# Shaping an antibody Fv against an expansin

Our target is an expansin from Solanales: MAQPAWEKIGIYKGGIVPVLYKRVPCKKKHGVRFTINGRDYFELVLVSNVGGAGSVQSVQIKGSNTNWLTMSRNWGATFQSNAYLDGQSISFKVTTTDGVTKTFLNVVPSGWKFGQTFSSHTQF

Our starting antibody Fv is: VH: QVQLQQSGPGLVKPSQTLSLTCTVAGGSSSFNYDLYSWIRQPAGKGLEWIGRIAGEGHSNYNPSLKSRVTISVDTSKNQFSLRLSSVTAEDTAVYYCARDSPDIRSFTPKTAVWGKGTTVTVSS VL: AIRMTQSPSSLSASVGDRVTITCQASQDISDRLNWYQQKPGKAPKLLIYVADRLQTGVPSRFSGSGFGTDFTFTISSLQPEDIATYYCQQRGSEHVTFGQGTKLEIK

The site combines strands carrying target Trp75 and Gln80 with loops carrying target Arg39, Asp40, Tyr41, Phe42, Asn82 and Tyr84. Numbering runs sequentially along each chain, without an antibody scheme. Every structure and outcome here is predicted, not measured. Each step modifies the best design so far, the parent.

## Around target Tyr41

We begin with heavy-chain p.Leu35Ser + light-chain p.Glu94Lys. The leucine rests against target Tyr41 and Asn82, the glutamate against target Tyr84. The result is a better predicted binder, and we keep both. Lysine retains the contact, serine grazes target Asn82, and heavy-chain Arg52 gains a hydrogen bond to that residue's backbone, perhaps because serine leaves room.

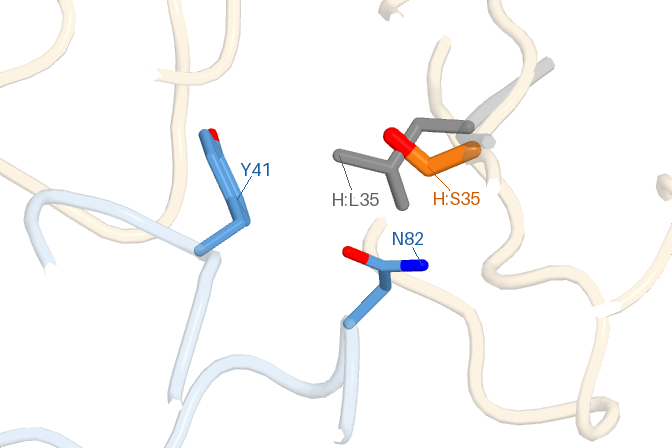
Heavy-chain p.Leu35Ser, old side chain gray and new orange, beside target Tyr41 and Asn82 in blue. Throughout, dashed lines are the polar contacts of just the one model drawn; the text counts only contacts that most of the models share.

Next, light-chain p.Asp31Asn + p.Arg91Ser changes residues that respectively form a salt bridge with target Arg39 and touch target Tyr41. This is a far poorer predicted binder, and the parent stays. The antibody cannot be placed reliably; either contact may matter.

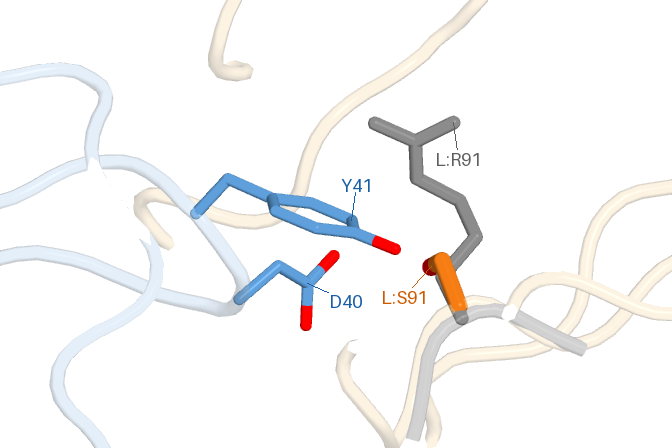
Light-chain p.Arg91Ser, overlaid on the parent's pose, with target Asp40 and Tyr41.

## The patch at target Phe42 and Trp75

Now consider heavy-chain p.Arg52Asn + p.Ile104Tyr + p.Phe107Asn + light-chain p.Ser93Trp. On the target, the arginine contacts Tyr41 and Asn82, the isoleucine Trp75, the phenylalanine Phe42 and Leu44, and the serine's backbone Tyr41. We get a far poorer predicted binder and discard it. With no dependable pose, the cause stays open.

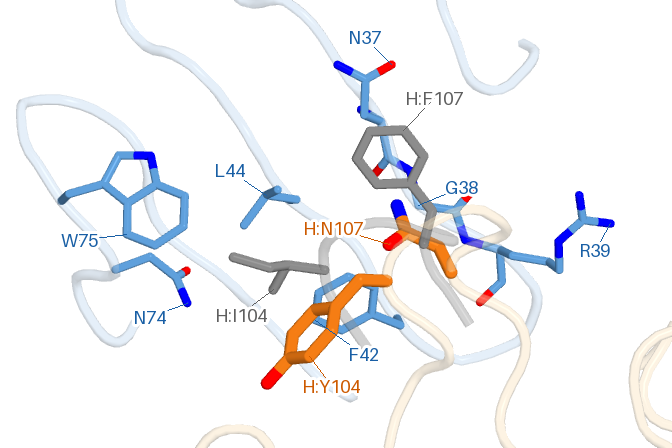
Heavy-chain p.Ile104Tyr + p.Phe107Asn, overlaid on the parent's pose, near target Phe42, Leu44 and Trp75.

Heavy-chain p.Ile104Tyr + p.Phe107Leu revisits those contacts with target Trp75, Phe42 and Leu44. A better predicted binder emerges and becomes the parent. Tyrosine lies against target Phe42 and Trp75 and hydrogen-bonds to target Asn74 and Gln80. Leucine covers less but makes a backbone hydrogen bond with target Arg39. The added polar contacts may explain the gain.

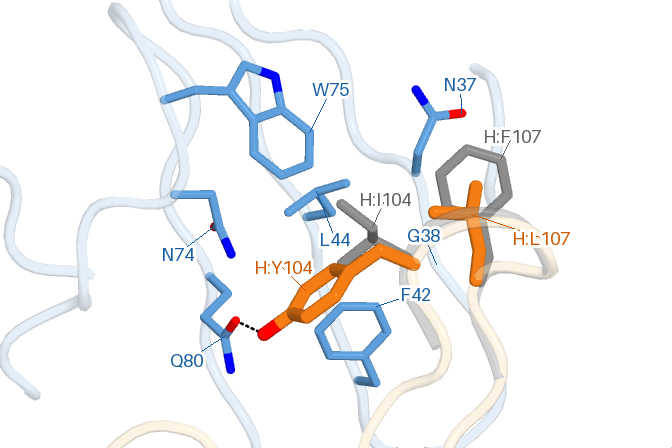
Heavy-chain p.Ile104Tyr + p.Phe107Leu with target Phe42, Asn74, Trp75 and Gln80.

## Near target Asp40 and Tyr84

In heavy-chain p.Pro102Tyr + light-chain p.Arg32Gly, we replace a proline touching target Phe42 and an arginine paired with target Asp40 and Asp86. The variant is a poorer predicted binder and is dropped. Tyrosine keeps the proline's contact, but glycine forfeits the salt bridges, the likelier cost.

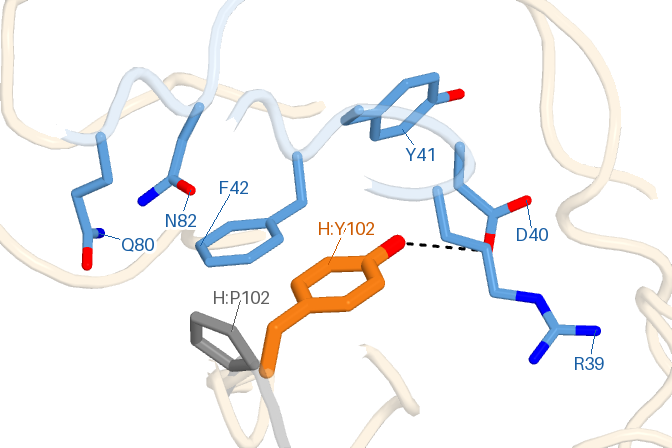
Heavy-chain p.Pro102Tyr near target Tyr41 and Phe42.

With heavy-chain p.Thr111Arg + light-chain p.Ser93Lys, we change a threonine without stable target contact and a serine brushing target Tyr84. It is about as good a predicted binder as the parent, which stays. Lysine forms a salt bridge with target Asp86, possibly offset by contacts lost at heavy-chain Asp100 and Leu107.

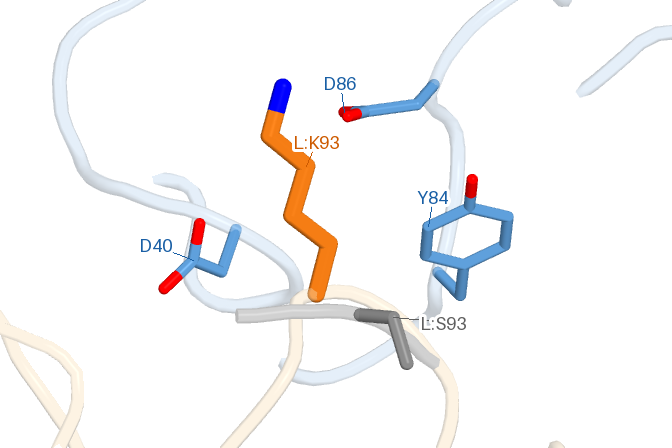
Light-chain p.Ser93Lys, with the parent overlaid on the new pose, near target Asp40, Tyr84 and Asp86.

Heavy-chain p.Thr111Met + light-chain p.Lys94Ile changes that same threonine and the lysine resting on target Tyr84. Out comes a far poorer predicted binder, which we set aside. Its placement is uncertain, so contacts cannot explain the drop.

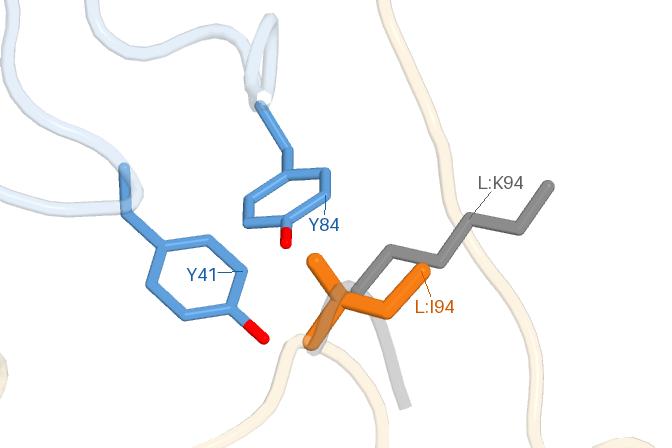
Light-chain p.Lys94Ile with target Tyr41 and Tyr84.

## From the target strands to the aromatic loop

Our next step is heavy-chain p.Tyr33Leu + p.Leu107Phe + p.Pro109Leu + light-chain p.Ser93Val. On the target, the tyrosine contacts Ser72, Arg73 and Gln80, the leucine Asn37 through Arg39, the proline Arg39, Tyr41 and Phe42, and the serine, faintly, Tyr84. This makes a poorer predicted binder, and the parent stands. Phenylalanine regains target Phe42 and Leu44, but heavy-chain Leu33 loses the packing and hydrogen bond with target Arg73, plausibly part of the cost.

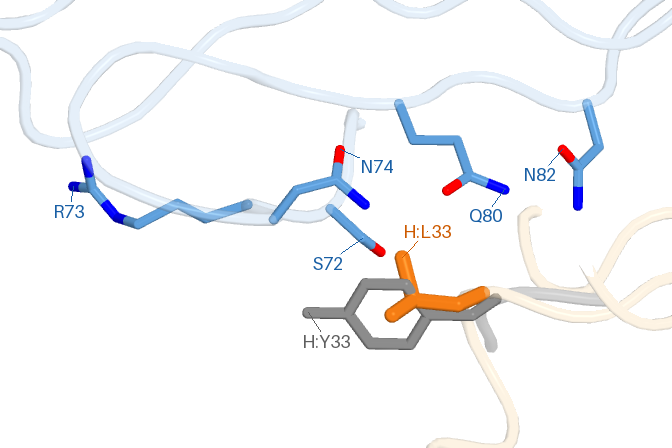
Heavy-chain p.Tyr33Leu beside target Ser72, Arg73 and Gln80.

Then comes heavy-chain p.Asp100Asn + p.Tyr104Leu + p.Ser106Thr + light-chain p.Ser93Leu. The aspartate hydrogen-bonds to target Tyr41, the tyrosine to target Asn74 and Gln80. Heavy-chain Ser106 has no lasting contact, and light-chain Ser93 skims target Tyr84. We obtain a better predicted binder and carry all four forward. Yet those hydrogen bonds vanish, and heavy-chain Leu104 touches only target Phe42. Contacts do not explain the gain, though removing a charge may make burial cheaper.

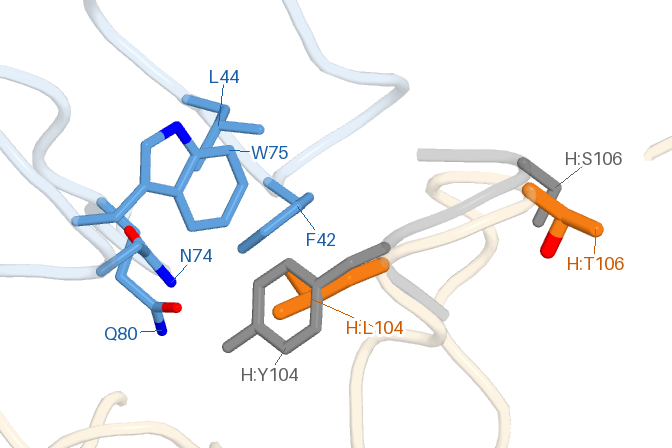
Heavy-chain p.Tyr104Leu + p.Ser106Thr with target Phe42, Trp75 and Gln80.

Take heavy-chain p.Leu107Val + p.Pro109Ser + light-chain p.Arg91Ile + p.Leu93Ile. Heavy-chain Leu107 meets target Gly38 and Phe42; the others reach target Tyr41, the arginine with a hydrogen bond. The predicted binder is far poorer, so we keep none. Valine holds its contacts, but serine shifts to target Phe42 and light-chain Ile91 disengages. Reduced packing around target Tyr41 may be responsible, despite a new backbone bond from light-chain Ile93.

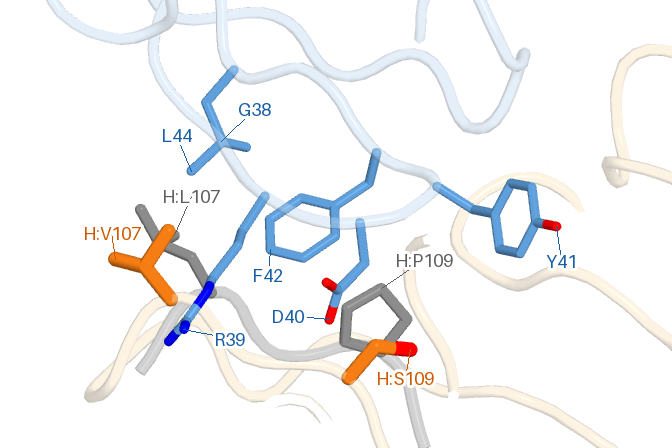
Heavy-chain p.Leu107Val + p.Pro109Ser near target Gly38, Tyr41 and Phe42.

## Around target Asn82

Heavy-chain p.Ser35Asp + light-chain p.Gly92Asp replaces a serine against target Asn82 and a glycine grazing target Asp40, Tyr41 and Tyr84. We reject this one as a far poorer predicted binder. No trustworthy pose emerges, but burying a carboxylate, or placing one near target Asp40, could be costly.

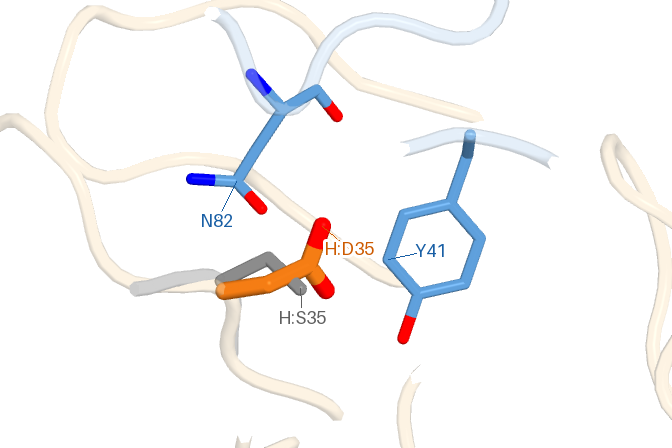
Heavy-chain p.Ser35Asp, overlaid on the parent's pose, with target Tyr41 and Asn82.

In heavy-chain p.Glu56Tyr + light-chain p.Leu93Phe, the outgoing glutamate hydrogen-bonds to target Ser81 and the backbone of target Asn82, while the leucine brushes target Tyr41 and Tyr84. A poorer predicted binder results, leaving the parent in place. Phenylalanine stays peripheral, and tyrosine rests on target Thr70, so the lost hydrogen bonds probably matter.

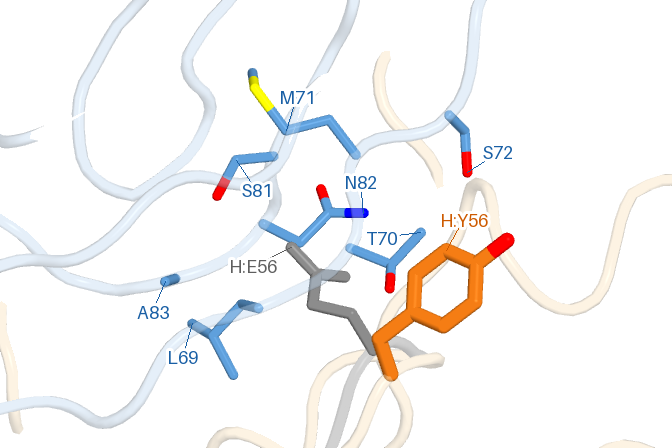
Heavy-chain p.Glu56Tyr near target Thr70, Ser81 and Asn82.

We turn to heavy-chain p.Asn32Gln + p.Ser35Tyr + p.Glu56Asn + p.Asn100Glu. The first three positions border target Asn82, and the fourth lightly touches target Tyr41. This far poorer predicted binder is not retained. Its pose is unresolved; crowding, lost hydrogen bonds and added charge are all candidates.

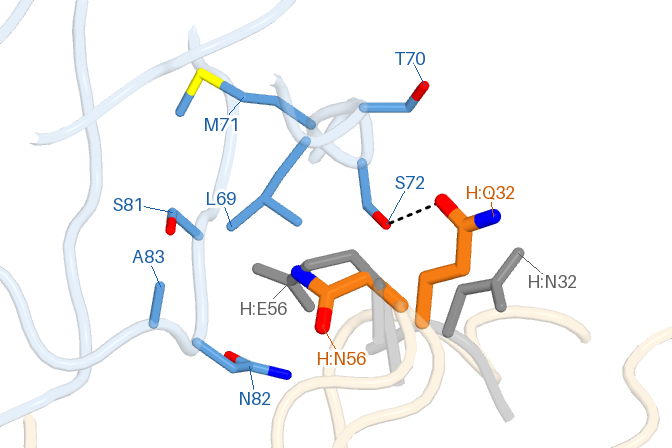
Heavy-chain p.Asn32Gln + p.Glu56Asn with target Ser72, Ser81 and Asn82.

Consider heavy-chain p.Asn32Lys + p.Arg52Val + light-chain p.Arg91Met + p.Lys94Ile. On the target, the asparagine skims Ser72 and Asn82, both arginines contact Tyr41, and the lysine meets Tyr84. It is a poorer predicted binder, and the parent holds. Isoleucine adds backbone hydrogen bonds to target Tyr41 and Tyr84, but the arginines' bonds to target Asn82 and Tyr41 disappear, perhaps outweighing them.

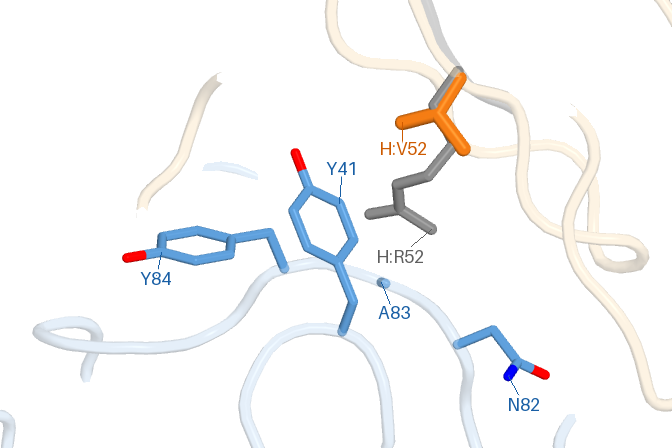
Heavy-chain p.Arg52Val beside target Tyr41 and Asn82.

## The whole interface

The best design comes from the ninth step and is a far better predicted binder than the start. It carries heavy-chain p.Leu35Ser + p.Asp100Asn + p.Ile104Leu + p.Ser106Thr + p.Phe107Leu + light-chain p.Ser93Leu + p.Glu94Lys.

Its sequence is: VH: QVQLQQSGPGLVKPSQTLSLTCTVAGGSSSFNYDSYSWIRQPAGKGLEWIGRIAGEGHSNYNPSLKSRVTISVDTSKNQFSLRLSSVTAEDTAVYYCARNSPDLRTLTPKTAVWGKGTTVTVSS VL: AIRMTQSPSSLSASVGDRVTITCQASQDISDRLNWYQQKPGKAPKLLIYVADRLQTGVPSRFSGSGFGTDFTFTISSLQPEDIATYYCQQRGLKHVTFGQGTKLEIK

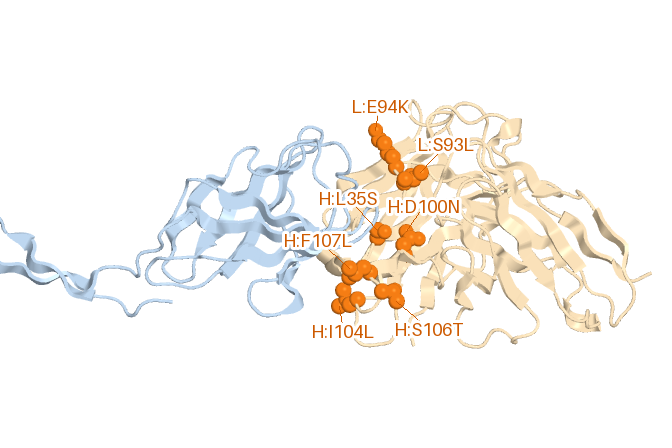
The final complex, target pale blue and binder pale orange, with side chains changed from the start as orange spheres.

So what does this target want? Replacements always came in groups, so individual preferences remain inferences.

Along the strands and around target Asn82, the predictions favor hydrogen bonding from heavy-chain Tyr33, Arg52 and Glu56, with a small, neutral residue at heavy-chain position 35. At target Phe42, they favor nonpolar contact from heavy-chain Pro102, Leu104 and Leu107; aromatic rings are not required. Target Tyr41 is best served in the models by heavy-chain Pro109 and light-chain Arg91, and target Tyr84 by light-chain Lys94. Light-chain Asp31 and Arg32 supply complementary charges for target Arg39 and Asp40.

The predictions argue against stripping out these arginines, replacing heavy-chain Glu56, or putting bulk or negative charge at heavy-chain position 35. Nor do they reward extra contacts as such: the best design gives up hydrogen bonds that its parent makes.